Biochemist: What surface does this nanobody cover on its target, a bacterial SnoaL-like domain-containing protein? Here are the sequences, each numbered sequentially along its chain.

Target: MTPQQLTQAQLDAYNRHDINAFMDNYAEDVLVRLFPSNQVLFSNSADMATYYAKNRFNLPNLHAQLVERLVQGNIVIDKELVTGLGSEPVSVIAMYEVVGTKIKNVWFIQ

Starting nanobody: QVQLVESGGGLVRTGGSLRLSCAASGSSFGFMVMKWYRQAPGLQREWIATITIGGTTEYASSVEGRFTGSRENEETVYLYLNNLEPEDTAVYYCEVYSFVSRKSYWGQGTQVTVSS

Here is the predicted structure of the unmutated complex.
Amino acid sequence: MTPQQLTQAQLDAYNRHDINAFMDNYAEDVLVRLFPSNQVLFSNSADMATYYAKNRFNLPNLHAQLVERLVQGNIVIDKELVTGLGSEPVSVIAMYEVVGTKIKNVWFIQ
Amino acid sequence: QVQLVESGGGLVRTGGSLRLSCAASGSSFGFMVMKWYRQAPGLQREWIATITIGGTTEYASSVEGRFTGSRENEETVYLYLNNLEPEDTAVYYCEVYSFVSRKSYWGQGTQVTVSS
């Protein structure tokens, strides 16, 4: 899978609320951080899976609309509009780094 | 609006322990990172702990081994202060960054006083 195909697959799984299909796109040692602080949120897929299953995919109306995608080599940057989290949409920008066949690094832009 | 309320401060003797809590309220997605700071009289505010939604914790070297952070849920964190010393006397603040508003929010603080 190309970097953009992996990133699309995890987005599609996110929108189906399918935790197994979602996590299949991530390395076991995925590192999820904020940018520019570089604050670590998750440092492995197991903790990421636990969080998303309990706190995101439990939300019946959760939906992330892809607004724009930029691709440079193994880096994908997605701008999303997420609904179903609360009363208003949330703008999210995420940067993904693909290493081998999996997403290895994620940054959520602050 | 995000509101933060710290509690659990008080007066303790050297070697004593306290549990601080910070509760966030308001319509908010993703209180992903909650941090503890403290400010002693006449000093700048000092970062002391970070507690993430993933359970990752980080501590300033001045408190590591004595202070332990934990997270109950997306809105509530604790800070366990053990083996307290007079130098730990300060107002303790919590801070959260909101992905909804793209701003950091601070509580009003809770006083910790450690007597010799």

Structural biologist: It covers a largely hydrophobic patch where strands carrying target L34, V90 and F108 meet the loop around L41 and the helix bearing Y51 and R56. Every structure and outcome here is a prediction, with no binding measurements behind it.

Biochemist: The first variant is Y97->S, in the binder's CDR3. What does the tyrosine touch?

Structural biologist: It rests against target Q110. The variant scores far below the starting design, which remains the running best. Serine makes no steady contact, probably because it is too short to span the gap.

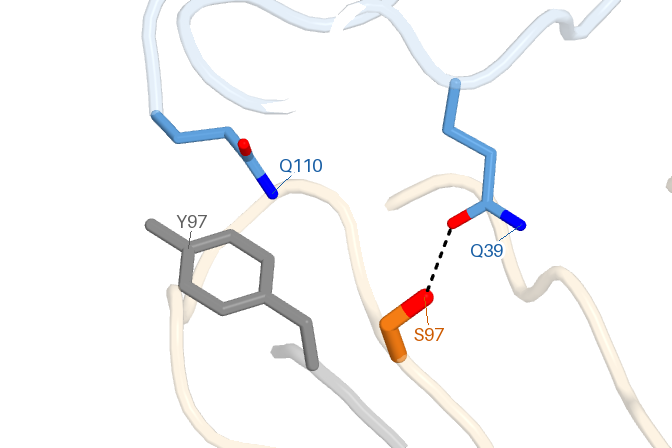
Y97->S near target Q39 and Q110, with the old side chain gray, the new one orange and target residues blue. Throughout, dashed lines are the polar contacts of just the one model drawn; some don't hold up in repeat predictions, and the text doesn't count them.

Biochemist: What about G54->R + R102->A?

Structural biologist: G54, in CDR2, grazes target L41, F42 and D47. R102, in CDR3, meets target Q110 and hydrogen-bonds to the backbone of S91 and I109. The pair is predicted to impair binding severely, and no reliable pose emerges. Crowding at 54 or lost bonds at 102 could be responsible.

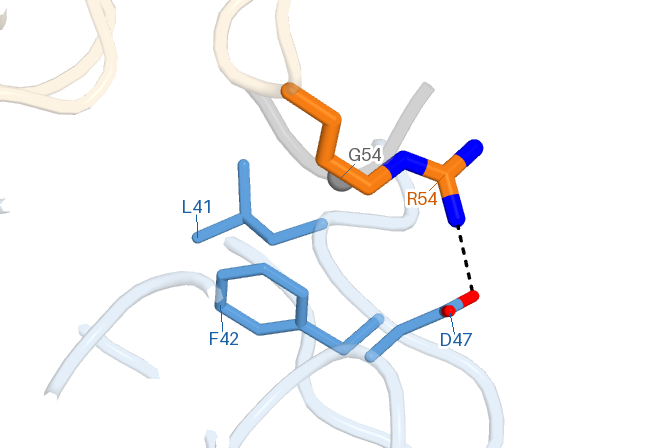
G54->R beside target L41, F42 and D47.

Biochemist: And V100->E, in CDR3?

Structural biologist: The valine only brushes target V90. The modelled interaction gets stronger, making this the running best. Glutamate lies against V90, perhaps thanks to its longer reach, while binder F31 picks up target L41 and the backbone of binder F29 bonds to target R56.

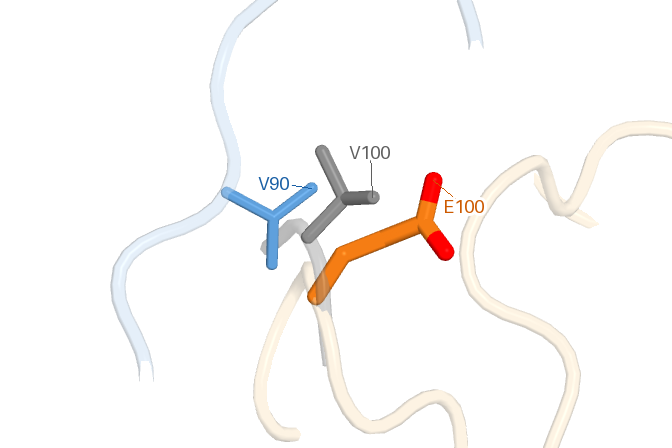
V100->E next to target V90.

Biochemist: With E100 in place, how does V33->I + I53->V fare?

Structural biologist: V33, in CDR1, touches target Q39, and I53, in CDR2, sits against target L41, F42 and Y51. This scores above the running best and replaces it. I33 now also reaches target L34 and L41, while V53 keeps its predecessor's partners and adds a backbone hydrogen bond to L41. A snugger fit along that loop seems likely, though neither change can be credited separately.

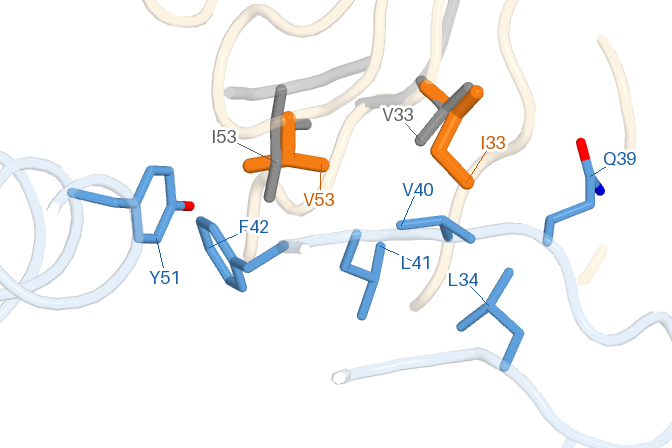
V33->I + I53->V among target L34, Q39, V40, L41, F42 and Y51.

Biochemist: Then V53->P?

Structural biologist: That valine has the three packing partners and the backbone bond I just described. Proline is predicted to impair binding, so V53 stays. The packing survives but the bond disappears. Proline has no amide hydrogen to donate, which may matter in this setting.

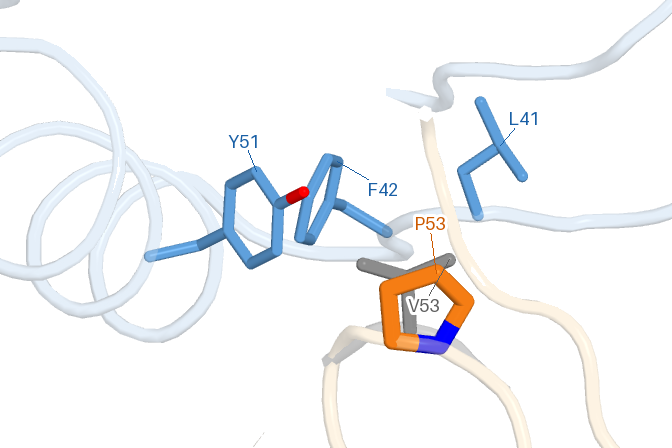
V53->P against target L41, F42 and Y51.

Biochemist: What happens with F31->W + G54->L?

Structural biologist: F31, in CDR1, nestles among target L41, F42, Y51, Y52 and F108, and its backbone bonds to Y51. G54 makes a backbone bond with target L41. The modelled interaction becomes much weaker. Tryptophan loses F42 and Y52, while leucine gives up the backbone bond and presses on F42 and D47. Either may be too bulky.

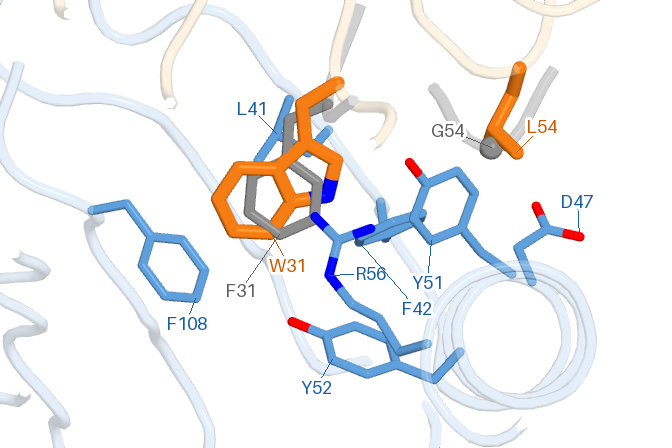
F31->W + G54->L with target L41, F42, D47, Y51, Y52, R56 and F108.

Biochemist: How about F29->S + F99->V?

Structural biologist: F29, in CDR1, covers target L85, V90 and V92, with a backbone bond to R56. F99, in CDR3, contacts target L34, V92, F108 and Q110. The variant falls far below the running best. S29 merely skims R56 and L85, and V99 retains only L34 and F108, suggesting that much hydrophobic burial is lost.

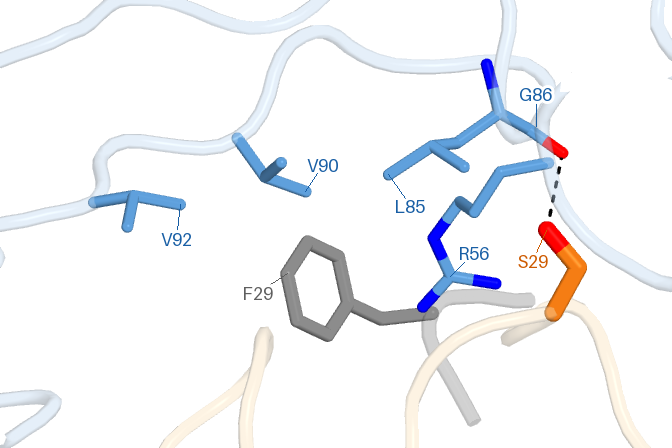
F29->S near target R56, L85, G86, V90 and V92.

Biochemist: And F99->V by itself?

Structural biologist: That removes the ring lying across target L34, V92, F108 and Q110. Predicted binding is again greatly impaired. Valine keeps L34 and gains a backbone bond to Q110, but seems too small to cover the strands. A new salt bridge from binder E100 to target R56 does not compensate.

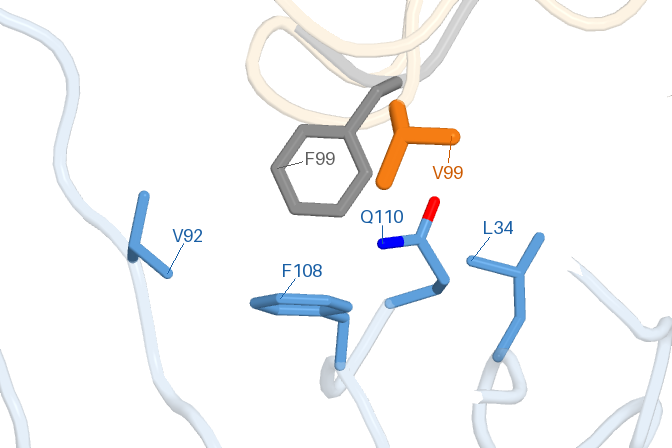
F99->V among target L34, V92, F108 and Q110.

Biochemist: What does F29->S do alone?

Structural biologist: It takes the ring off target L85, V90 and V92. This scores below the running best, though less drastically than F99->V. Serine keeps the backbone bond to R56 and bonds to the backbone of L85, but those polar links apparently cannot replace the packing.

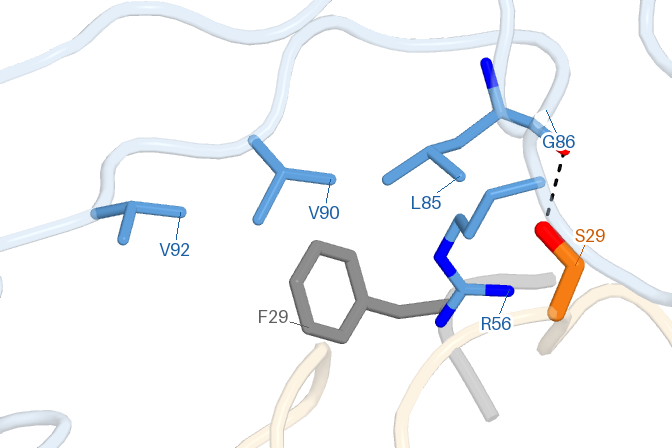
F29->S alongside target R56, L85, G86, V90 and V92.

Biochemist: Now M32->L + V53->P?

Structural biologist: M32, in CDR1, has no steady target contact, while V53 meets target L41, F42 and Y51 and bonds to the L41 backbone. Together the changes are predicted to improve binding, and both enter the running best. L32 makes no steady contact either, and P53 again packs without the bond. Since proline alone scored lower, leucine seems to make the difference, perhaps by shaping the binder's loops. The contacts don't explain it.

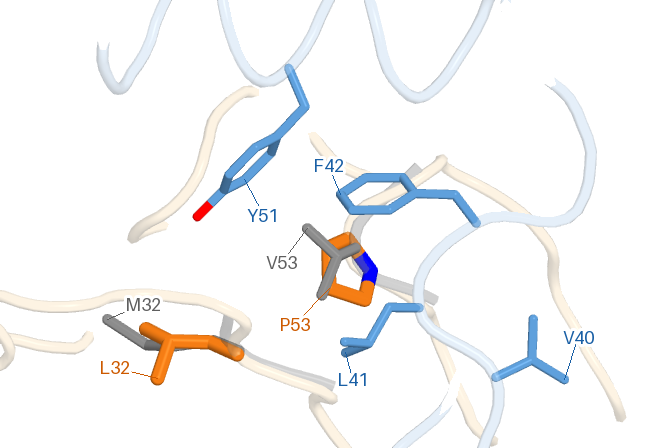
M32->L + V53->P, with target V40, L41, F42 and Y51.

Biochemist: On that design, what about S98->I + K103->R?

Structural biologist: Neither CDR3 residue steadily touches the target. The variant scores about level with the running best, which stands. The replacements also stay clear of the target, which may be why they matter little.

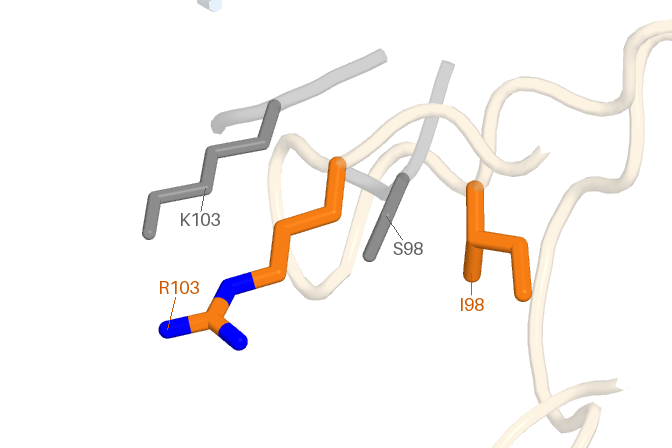
S98->I + K103->R, with no target residue close enough to draw.

Biochemist: And F29->S + T56->S?

Structural biologist: F29 still covers target L85, V90 and V92, while binder T56, in CDR2, grazes target S43. The modelled interaction weakens. S29 retains only its backbone bond to target R56, and binder S56 just brushes S43 and D47. The missing ring is the likelier cause.

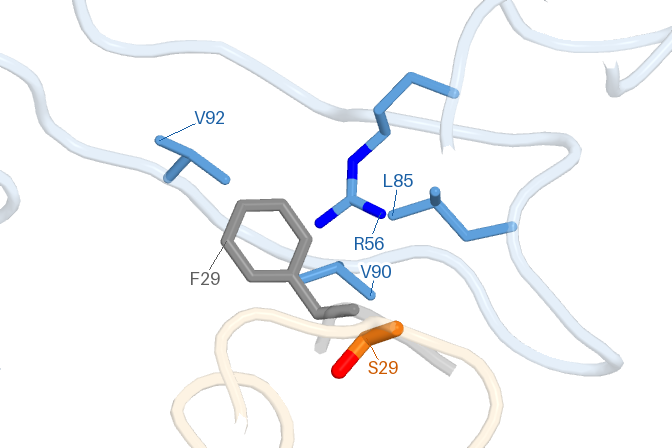
F29->S with target R56, L85, V90 and V92.

Biochemist: Suppose it is F29->S + K103->R?

Structural biologist: F29 has those same partners, and K103 has none. This pairing scores below the running best. R103 finds no steady contact, and S29 again holds only the bond to target R56, pointing to lost packing at 29.

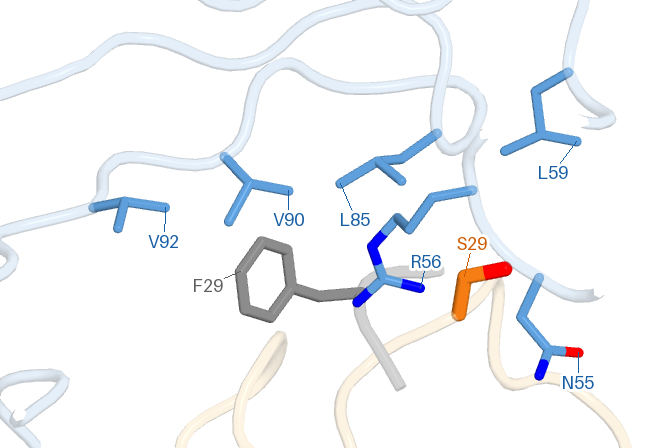
F29->S amid target N55, R56, L59, L85, V90 and V92.

Biochemist: What of F29->S alone, now that L32 and P53 are present?

Structural biologist: The ring's partners are again target L85, V90 and V92. Removing it is predicted to impair binding here too. Serine touches L85 and bonds to its backbone but leaves both valines, so this change is enough to be costly in either background.

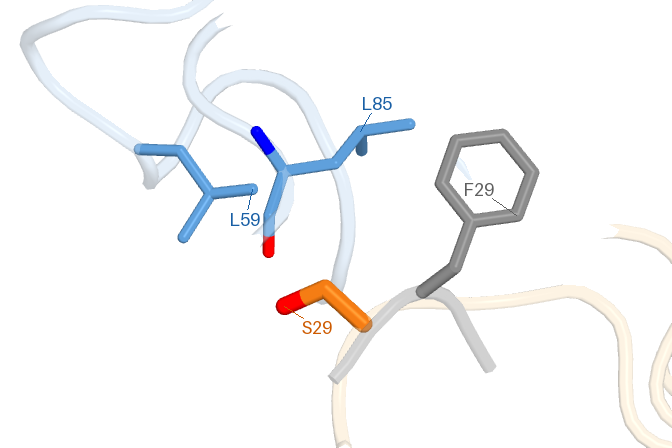
F29->S near target L59 and L85, with the old binder laid onto the new pose.

Biochemist: How does I33->S + Y97->I come out?

Structural biologist: I33 contacts target L34, Q39 and L41, and Y97 contacts target L34 and Q110. The modelled interaction gets far weaker. S33 hydrogen-bonds to Q39 but loses both leucines, and I97 has no steady partner. Both release L34, a plausible cause, though their shares can't be separated.

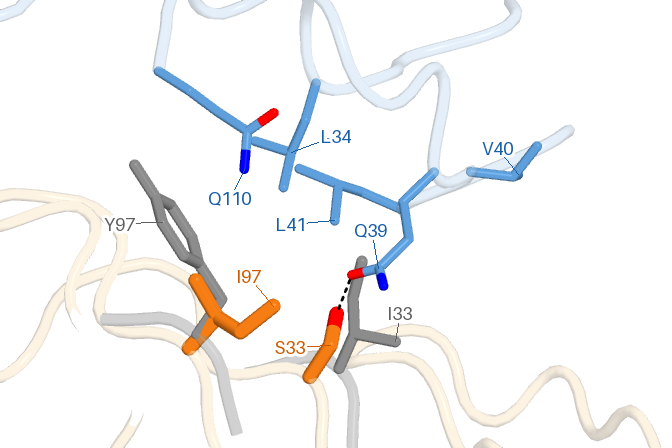
I33->S + Y97->I around target L34, Q39, V40, L41 and Q110.

Biochemist: And F31->Y + G54->A?

Structural biologist: F31 sits among target L41, F42, Y51, Y52 and F108, and G54 bonds to the L41 backbone. The variant lands below the running best. Tyrosine keeps the ring's contacts and adds a hydrogen bond to Y52, while alanine touches F42 and D47 but loses the backbone bond. That loss may be the cost, though burying a hydroxyl could contribute.

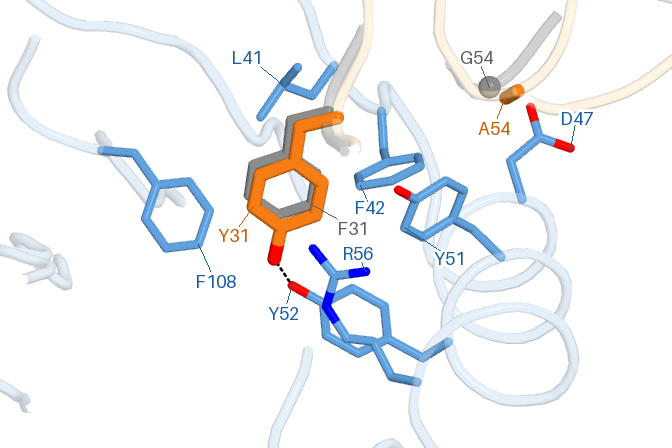
F31->Y + G54->A with target L41, F42, D47, Y51, Y52, R56 and F108.

Biochemist: Which design is best overall?

Structural biologist: The one carrying M32->L + V33->I + I53->P + V100->E. It scores far above the start, and its interface is predicted with confidence.

Final nanobody: QVQLVESGGGLVRTGGSLRLSCAASGSSFGFLIMKWYRQAPGLQREWIATITPGGTTEYASSVEGRFTGSRENEETVYLYLNNLEPEDTAVYYCEVYSFESRKSYWGQGTQVTVSS

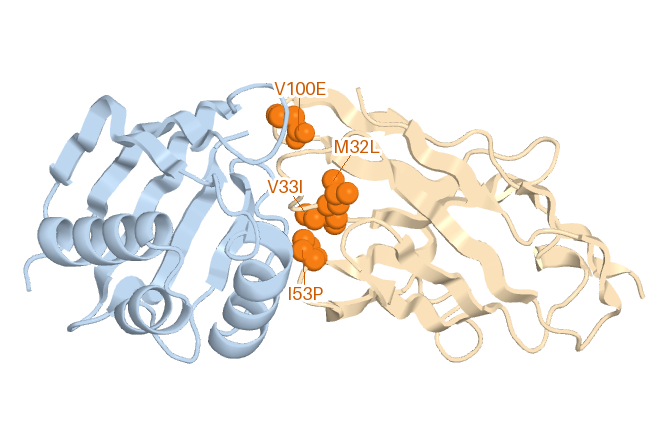
The final complex, with the target pale blue, the binder pale orange and side chains that differ from the start as orange spheres.

Biochemist: So what does this target want from a binder?

Structural biologist: The predictions favor broad hydrophobic coverage by aromatic rings: binder F29 on target L85, V90 and V92, F31 between the L41 loop and the Y51 helix, Y97 on L34 and Q110, and F99 on the strands around F108. Along that target loop they favor isoleucine at binder 33, a compact nonpolar residue at 53 (proline only alongside L32), and glycine at 54, whose backbone bonds to L41. Binder E100 helped the predicted binding, though it has no steady final contact.

Polar links complete the interface, from binder K35 to target Q39 and binder E74 to target Y51, while binder R102 rests on target Q110. The predictions argue against shrinking the rings at 29, 97 or 99, and against trading packing for a serine hydrogen bond. Enlarging 31 or 54 also looks unfavorable, although those changes only ever appear in combinations.